The target is a copper amine oxidase N-terminal domain-containing protein from Anaerosphaera.

Target sequence: MKKKLFSLLLLFTLLLGISQPTNAQEPIKIWLNGEYLKTDVEPYIENNRTLVPVRVISENFGYEVLWDENSQKITIQDAEVHLELTIGITIAKGKSIDNKTLLLNLDEPAQIKNNRTFVPIRFIAEQFGVNVDWDGENRTVVIGDGYTKPTK

Starting nanobody, numbered sequentially like the target: QVQLVESGGGLVQAGGSLRLSCAASGFTGSIINTRWYRQAPGKEREWVAAIRFIGGRIYYADSVKGRFTISRDNAKNTVYLQMNSLKPEDTAVYYCNVKSKTAQGSHEEYWGQGTQVTVSA

Co-folded model of the target and the binder:
């Protein structure tokens, strides 16, 4: 009787365990200063750092984004700003408006996931001069001002 | 129709002041940034100042830093360039440039027709 009950419990536990790995979490959204971004590129968390898609965000700030496949380098620029990131490297290069070269530390390296480049959200906050926040209830990365937490 | 109208140019003696305005109308989306450029006769157009509408960060070219101030009035949809301590080297046509995001998410860039600033010695 004990062996049969143990075997039945083990089989029942295996069936329940088969259903355990679910990735049905709601997608993480990006809200950028007045609107949700329409993108299929979802932020993710690695080593307690939020990683965000750099191209779509930078372009929404009006930056030009250039990719060099040979050097694995992303350039983010306009008339006032110049930033260079290299995939897998935790040190980025910036130029101040005074044309000084700045070495910028990232909490996580610039990295590729699903053919998109991601950077720590802290890089966006610091380099683009904007507030960032996290709305855990609504799974939303908040960039800029004017976000009102949705209610039911 | 999108319209950018620069105004406030004129003739001023060295050491004087002028206030330029860039009034924007007819946009269907949101403004990303506004920039001032200038072009002296026989020279390339040069960037002068910028204000970003997200985050509010402001930038100046070294040649005008401390003398020029960019600001915006959201109620009037207008960006200003206060120009103090003017020098003959500031003589140029001043252009405003606006980058905006359409309702469809694409970016558009617009230029005004310019306003003449002349600084006499």
């Amino acid at each position: 009787m004990k062996k049969k009950l143990f075997s039945l419990l083990l089989l029942f536990t295996l069936l329940l365990g088969i259903s355990q790995p679910t990735n049905a979490q709601e997608p993480i959204k990006i809200w950028l200063n007045g609107e949700y971004l329409k993108t299929d590129v979802e932020p993710y968390i690695e080593n307690n750092r939020t990683l965000v898609p750099v191209r779509v965000i930078s372009e929404n700030f009006g930056y030009e984004v250039l990719w060099d496949e040979n050097s694995q380098k992303i350039t983010i620029q306009d008339a006032e700003v110049h930033l260079e990131l290299t995939i897998g490297i935790t040190i980025a290069k910036g130029k101040s408006i005074d044309n000084k070269t700045l070495l910028l530390n990232l909490d996580e390296p610039a990295q590729i996931k699903n053919n998109r480049t991601f950077v720590p959200i802290r890089f966006i906050a610091e380099q683009f001069g904007v507030n960032v926040d996290w709305d855990g209830e609504n799974r939303t990365v908040v960039i800029g001002d004017g976000y009102t937490k949705p209610t039911k | 129709q999108v319209q950018l109208v620069e105004s406030g140019g004129g003739l001023v003696q060295a050491g004087g002041s002028l206030r330029l305005s860039c009034a924007a109308s007819g946009f269907t989306g949101s403004i990303i940034n506004t920039r001032w450029y200038r072009q002296a006769p026989g020279k390339e157009r040069e960037w002068v100042a910028a204000i970003r509408f997200i985050g509010g960060r402001i930038y100046y070219a070294d040649s005008v830093k401390g003398r020029f101030t960019i600001s915006r009035d959201n109620a009037k949809n207008t960006v200003y360039l206060q120009m103090n301590s003017l020098k003959p080297e500031d003589t140029a046509v001043y252009y405003c440039n606006v980058k905006s995001k359409t309702a469809q998410g694409s970016h558009e860039e617009y230029w005004g027709q310019g306003t003449q600033v002349t600084v006499s010695a």

All structures and outcomes described here were predicted by computation, and none was measured in the laboratory.

The first trial changed the binder's asparagine 33 to valine, in CDR1, and the swap was expected to help. Asn33 had made no lasting contact, and valine only grazed the target's Asp78 and Glu80. Nearby, however, the binder's Lys99 gained a salt bridge to Asp78, so the benefit may have come indirectly, through the arrangement of neighboring side chains. This design became the template, the base for further swaps.

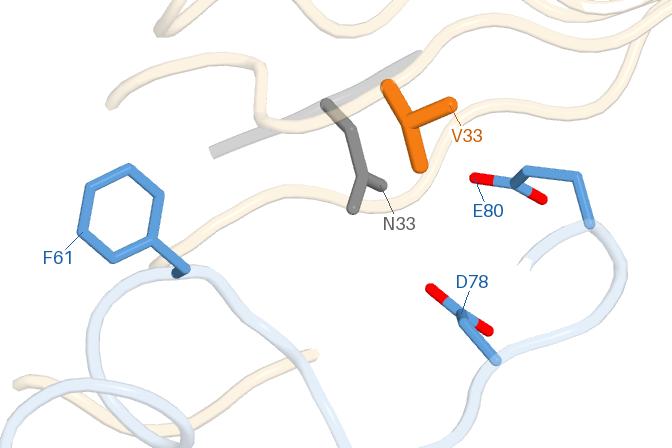
Asparagine 33 to valine near the target's Phe61, Asp78 and Glu80, with the old side chain gray, the new one orange and target residues blue. In every panel, a dashed line is a polar contact in that particular model; only those that persist from model to model count as bonds in the text.

Trial 2 combined valine 33 to arginine with glycine 55 to serine, in CDR2, and was expected to hurt badly. Arg33 only brushed the target's Asp78, and the binder's Lys99 lost its salt bridge there. Ser55 settled against the target's Gly129, which glycine had merely skimmed. These modest shifts did not explain so large a drop, and both swaps were discarded.

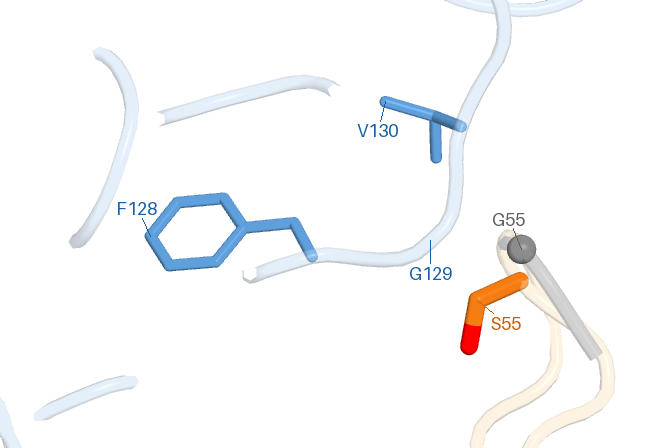
Glycine 55 to serine beside the target's Phe128, Gly129 and Val130.

In trial 3, two CDR2 swaps, arginine 52 to tyrosine and arginine 57 to lysine, were expected to hurt severely. Arg52 had formed salt bridges with the target's Asp78 and Glu80 and hydrogen bonds with Tyr63 and the Phe61 backbone. The binder now adopted a different pose, with Tyr52 against the target's Asn33, Phe61 and Val130, and Lys57 moved from Glu126 to the stretch from Asn60 to Gly62. Removing a positive charge from the acidic pair plausibly loosened an anchor, although neither swap was tested alone. The template stayed.

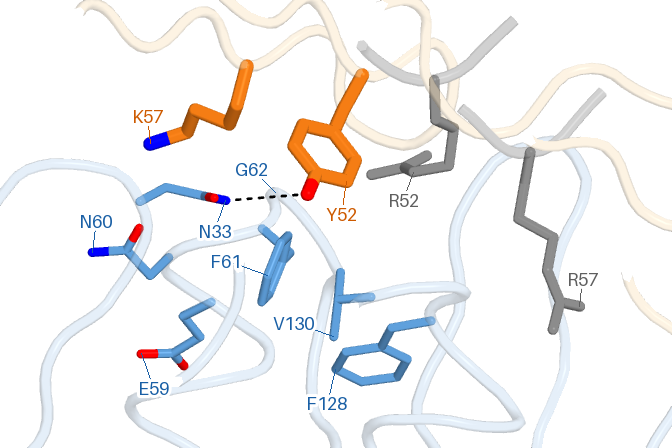
Arginine 52 to tyrosine and arginine 57 to lysine, with target residues including Asn33, Asn60, Phe61 and Val130.

Serine 30 to arginine, in trial 4, was expected to make little difference. Where serine had no stable partner, the longer side chain reached from CDR1 to hydrogen-bond with the backbone of the target's Asn33. Meanwhile the binder's Ile32 left the target's Gly62, and its His107 lost a hydrogen bond to the Glu59 backbone. Gain and losses may have cancelled, and the swap was not kept.

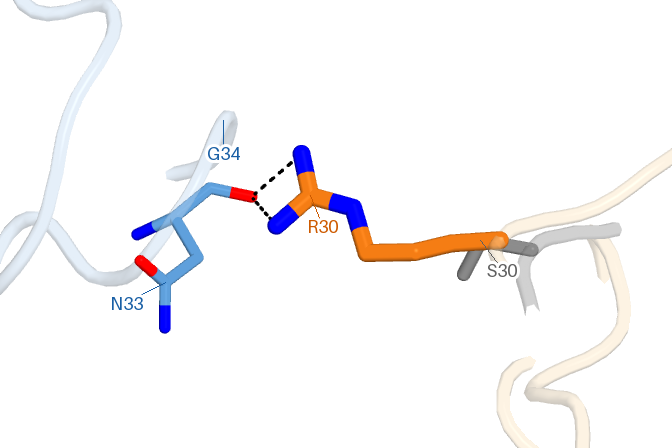
Serine 30 to arginine near the target's Asn33 and Gly34.

Trial 5 paired glycine 55 to serine with arginine 57 to glutamate, a combination expected to hurt. Both new residues lay against the target's Gly129, but Arg57's hydrogen bond to the Glu126 backbone disappeared, as did the salt bridge from the binder's Lys101 to the target's Glu35. Glutamate cannot donate a hydrogen bond to a backbone carbonyl and brings negative charge to an acidic surface, making it a plausible culprit. The pair was dropped.

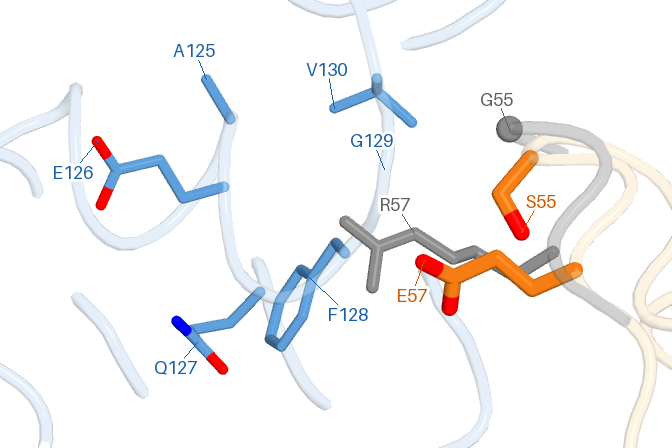
Arginine 57 to glutamate and glycine 55 to serine beside the target's Ala125 through Val130.

For trial 6, arginine 57 to glutamine was expected neither to help nor to hurt. Glutamine exchanged arginine's hydrogen bond to the backbone of the target's Glu126 for one to that of Gln127. This suggested that a neutral donor could serve as well as a charged one at this helix end. The template retained arginine.

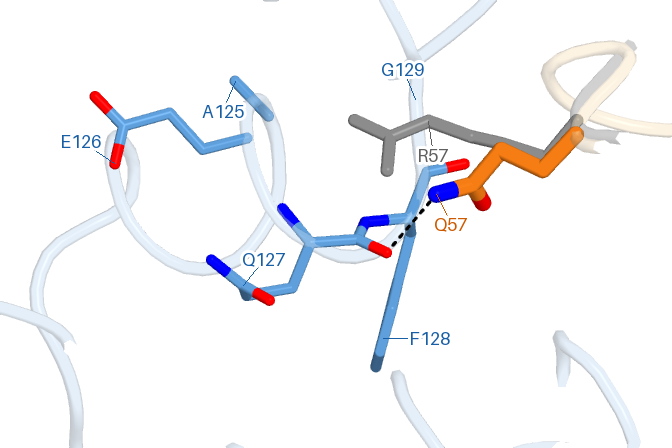
Arginine 57 to glutamine near the target's Glu126, Gln127 and Phe128.

Trial 7 made two CDR2 swaps, arginine 57 to tyrosine and tyrosine 59 to phenylalanine, with no appreciable change expected. Tyr57 preserved the hydrogen bond to the target's Glu126 backbone and laid its ring against Phe128 and Gly129, though the binder's Lys101 lost its bridge to Glu35. Phe59 covered the target's Glu80 and Val81 as tyrosine had, suggesting that the ring mattered more than the hydroxyl. Neither swap was adopted.

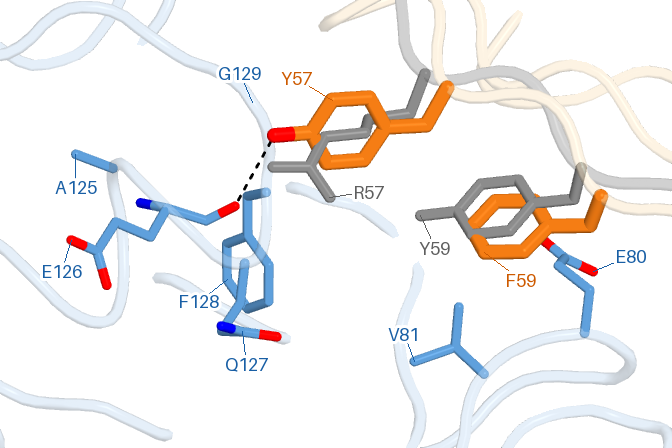
Arginine 57 to tyrosine and tyrosine 59 to phenylalanine, with the target's Glu80, Val81 and Ala125 through Gly129.

Arginine 35 to lysine and isoleucine 54 to tryptophan came together in trial 8 and were expected to hurt a great deal. In CDR1, Arg35 had bridged both Asp78 and Glu80 of the target, whereas lysine, lacking arginine's broad charged head, held only Asp78. In CDR2, bulky Trp54 stayed against the target's Asn33 but traded Phe61 for Asp145. Either the reduced charge pairing or the lost hydrophobic contact could have been responsible, and the template was unchanged.

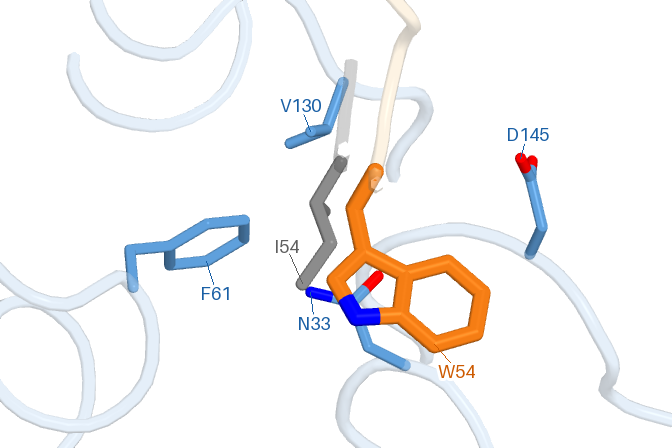
Isoleucine 54 to tryptophan among the target's Asn33, Phe61, Val130 and Asp145.

Trial 9 joined valine 33 to arginine with histidine 107 to phenylalanine, in CDR3, and the expected effect was roughly neutral. This time Arg33 formed a salt bridge with the target's Asp78, while the binder's Arg52 lost its hydrogen bond to Tyr63. His107 had touched the target's Gly62 and hydrogen-bonded to the Glu59 backbone, whereas phenylalanine rested on Glu59 and Asn60. One swap might have masked the other, and the pair was set aside.

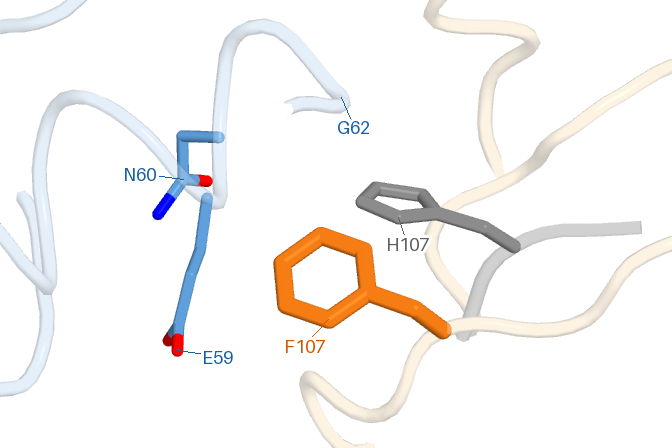
Histidine 107 to phenylalanine beside the target's Glu59, Asn60 and Gly62.

Two CDR3 swaps in trial 10, lysine 99 to arginine and histidine 107 to leucine, were expected to hurt. Arg99 reproduced lysine's salt bridge to the target's Asp78 and its hydrogen bond to the Gly62 backbone. Leu107 still touched Gly62 but gave up histidine's bond to Glu59 without adding anything. That uncompensated loss was the more visible explanation, though arginine could not be cleared. Neither was carried forward.

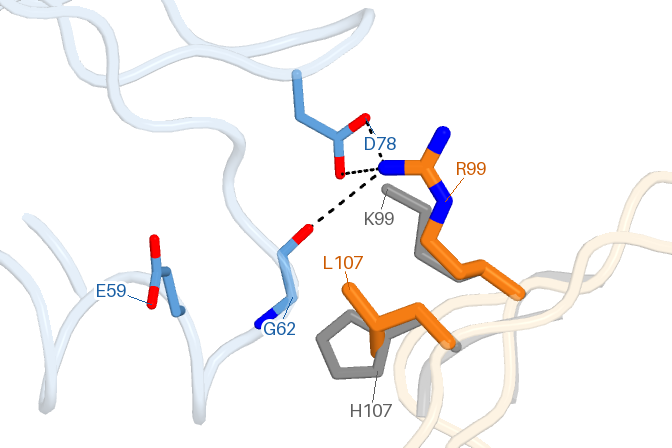
Lysine 99 to arginine and histidine 107 to leucine, with the target's Glu59, Gly62 and Asp78.

Trial 11 brought arginine 52 to lysine together with glycine 55 to serine, and was expected to help. Lysine kept the salt bridges to the target's Asp78 and Glu80 and the hydrogen bond to Tyr63, losing the bond to Phe61 but lying closely along Glu80. Ser55 again met the target's Gly129. The slimmer cation may have suited this crowded acidic site, even though the binder's Lys99 and Lys101 lost their salt bridges. The credit could not be divided, and both swaps entered the template.

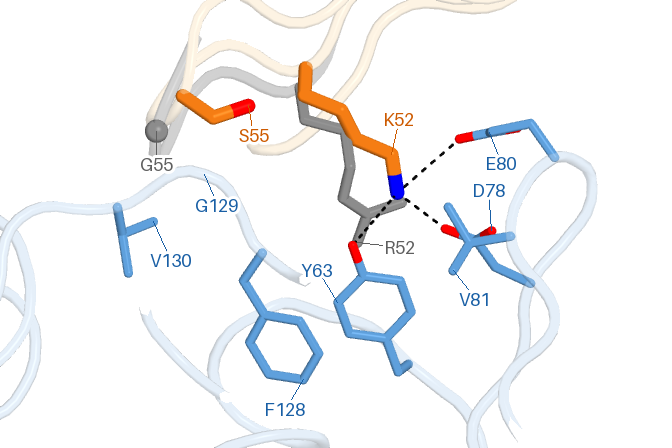
Arginine 52 to lysine and glycine 55 to serine, with target residues including Tyr63, Asp78, Glu80 and Gly129.

In trial 12, serine 30 to arginine and threonine 34 to valine, both in CDR1, were expected to leave matters much as they were. Arg30 again bonded to the backbone of the target's Asn33 and now also formed a salt bridge with Asp145, while position 34 had no steady contact before or after. The binder's Lys101 regained the target's Glu35. Extra contacts evidently did not guarantee a better prediction, and the swaps were left out.

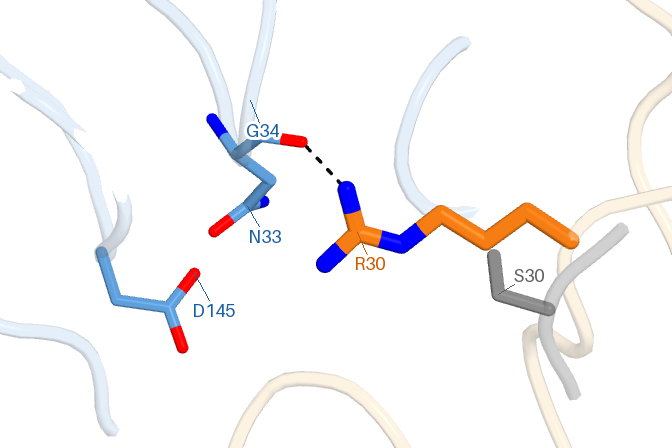
Serine 30 to arginine with the target's Asn33, Gly34 and Asp145.

Threonine 102 to isoleucine and histidine 107 to phenylalanine, the CDR3 swaps of trial 13, were expected to help. Histidine had by now been touching only the target's Asn60, whereas phenylalanine spread across Glu59, Asn60 and Gly62. Neither residue at 102 held the target, yet the binder's Lys101 recovered its bridge to Glu35, and its Gln104 gained contact with Glu35 and a hydrogen bond to the Tyr36 backbone. The pair may have seated the whole loop better, and both joined the template.

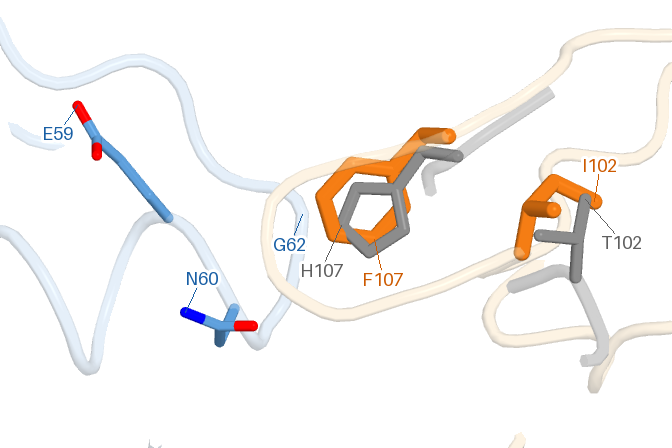
Histidine 107 to phenylalanine and threonine 102 to isoleucine, with the target's Glu59, Asn60 and Gly62.

Trial 14 changed only glutamine 104 to valine, which was expected to hurt. Glutamine had stretched from CDR3 along the target's Glu35, Leu37 and Lys38, hydrogen-bonding to the backbone of Tyr36 and Lys38. Short, nonpolar valine retained only the Glu35 contact. Reach and a polar tip therefore appeared to matter against this exposed backbone, and glutamine stayed.

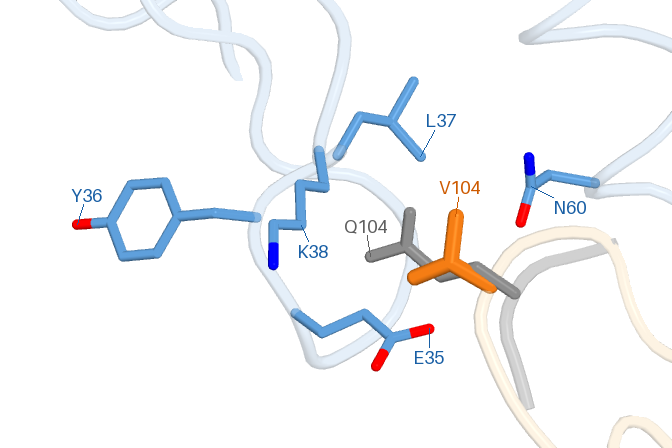
Glutamine 104 to valine beside the target's Glu35 through Lys38 and Asn60.

With arginine 35 to alanine and lysine 52 to methionine, trial 15 was expected to hurt heavily. Both original residues had formed salt bridges with the target's Asp78 and Glu80, and both replacements were uncharged. The variant could not be placed reliably on the target, so its contacts were unknown. Stripping both charges probably removed the main anchor, and the template stood.

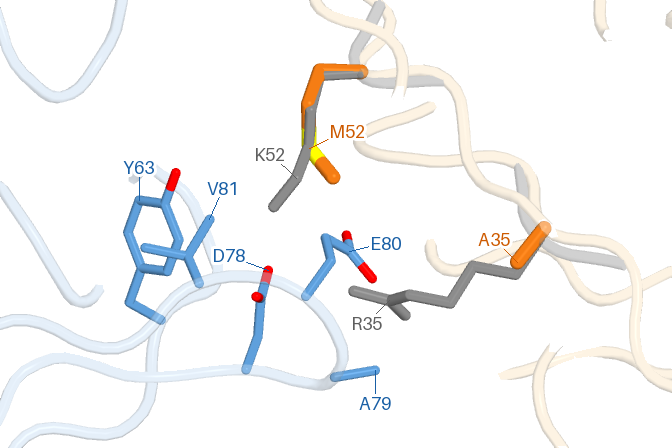
Lysine 52 to methionine and arginine 35 to alanine, overlaid on the earlier design's pose near the target's Tyr63, Asp78 and Glu80.

Trial 16 tried serine 55 to proline with phenylalanine 107 to asparagine, and these were expected to hurt greatly. Asn107 hydrogen-bonded to the target's Glu59 backbone but surrendered the ring's broad coverage. Pro55 still met the target's Gly129, yet the neighboring binder residue Ile54 lost Phe61, perhaps because proline constrained the loop. Either change could have contributed, and both were rejected.

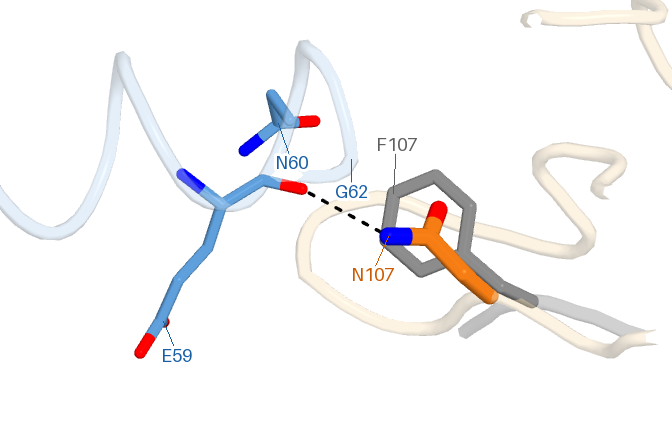
Phenylalanine 107 to asparagine near the target's Glu59, Asn60 and Gly62.

The best design overall was the template from trial 13, predicted to be far better than the start, with a confidently modelled interface. It carried asparagine 33 to valine, arginine 52 to lysine, glycine 55 to serine, threonine 102 to isoleucine and histidine 107 to phenylalanine.

Final sequence: QVQLVESGGGLVQAGGSLRLSCAASGFTGSIIVTRWYRQAPGKEREWVAAIKFISGRIYYADSVKGRFTISRDNAKNTVYLQMNSLKPEDTAVYYCNVKSKIAQGSFEEYWGQGTQVTVSA

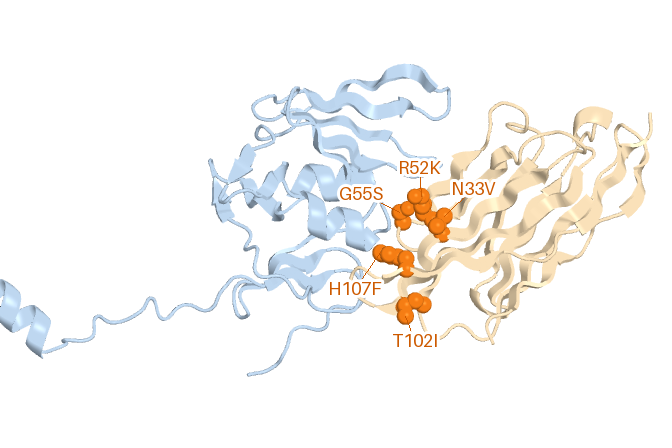
The whole final complex, with the target pale blue, the binder pale orange and side chains that differ from the start as orange spheres.

Above all, the predictions favored positive charge facing the target's Asp78 and Glu80, supplied by the binder's Arg35 and Lys52. Around that anchor they favored a ring at binder position 59 over Glu80 and Val81, isoleucine at 54 against Phe61, and a small valine at 33. Ser55 beside the target's Gly129 was retained, though it appeared in both better and worse pairs. Binder position 57 accepted several hydrogen-bond donors toward the backbone of Glu126 or Gln127.

In CDR3, the predictions favored Lys99 at the target's Gly62 backbone, Lys101 at Glu35, the long polar Gln104 along Tyr36 to Lys38, and phenylalanine at 107 across Glu59, Asn60 and Gly62, the last adopted together with Ile102. Arginine at binder position 30 added contacts without predicted benefit.

The clearest swap to avoid was valine at 104. On the less certain evidence of paired swaps, the predictions also disfavored uncharged residues at 35 or 52, lysine at 35, tryptophan at 54, proline at 55, glutamate at 57, and leucine or asparagine at 107.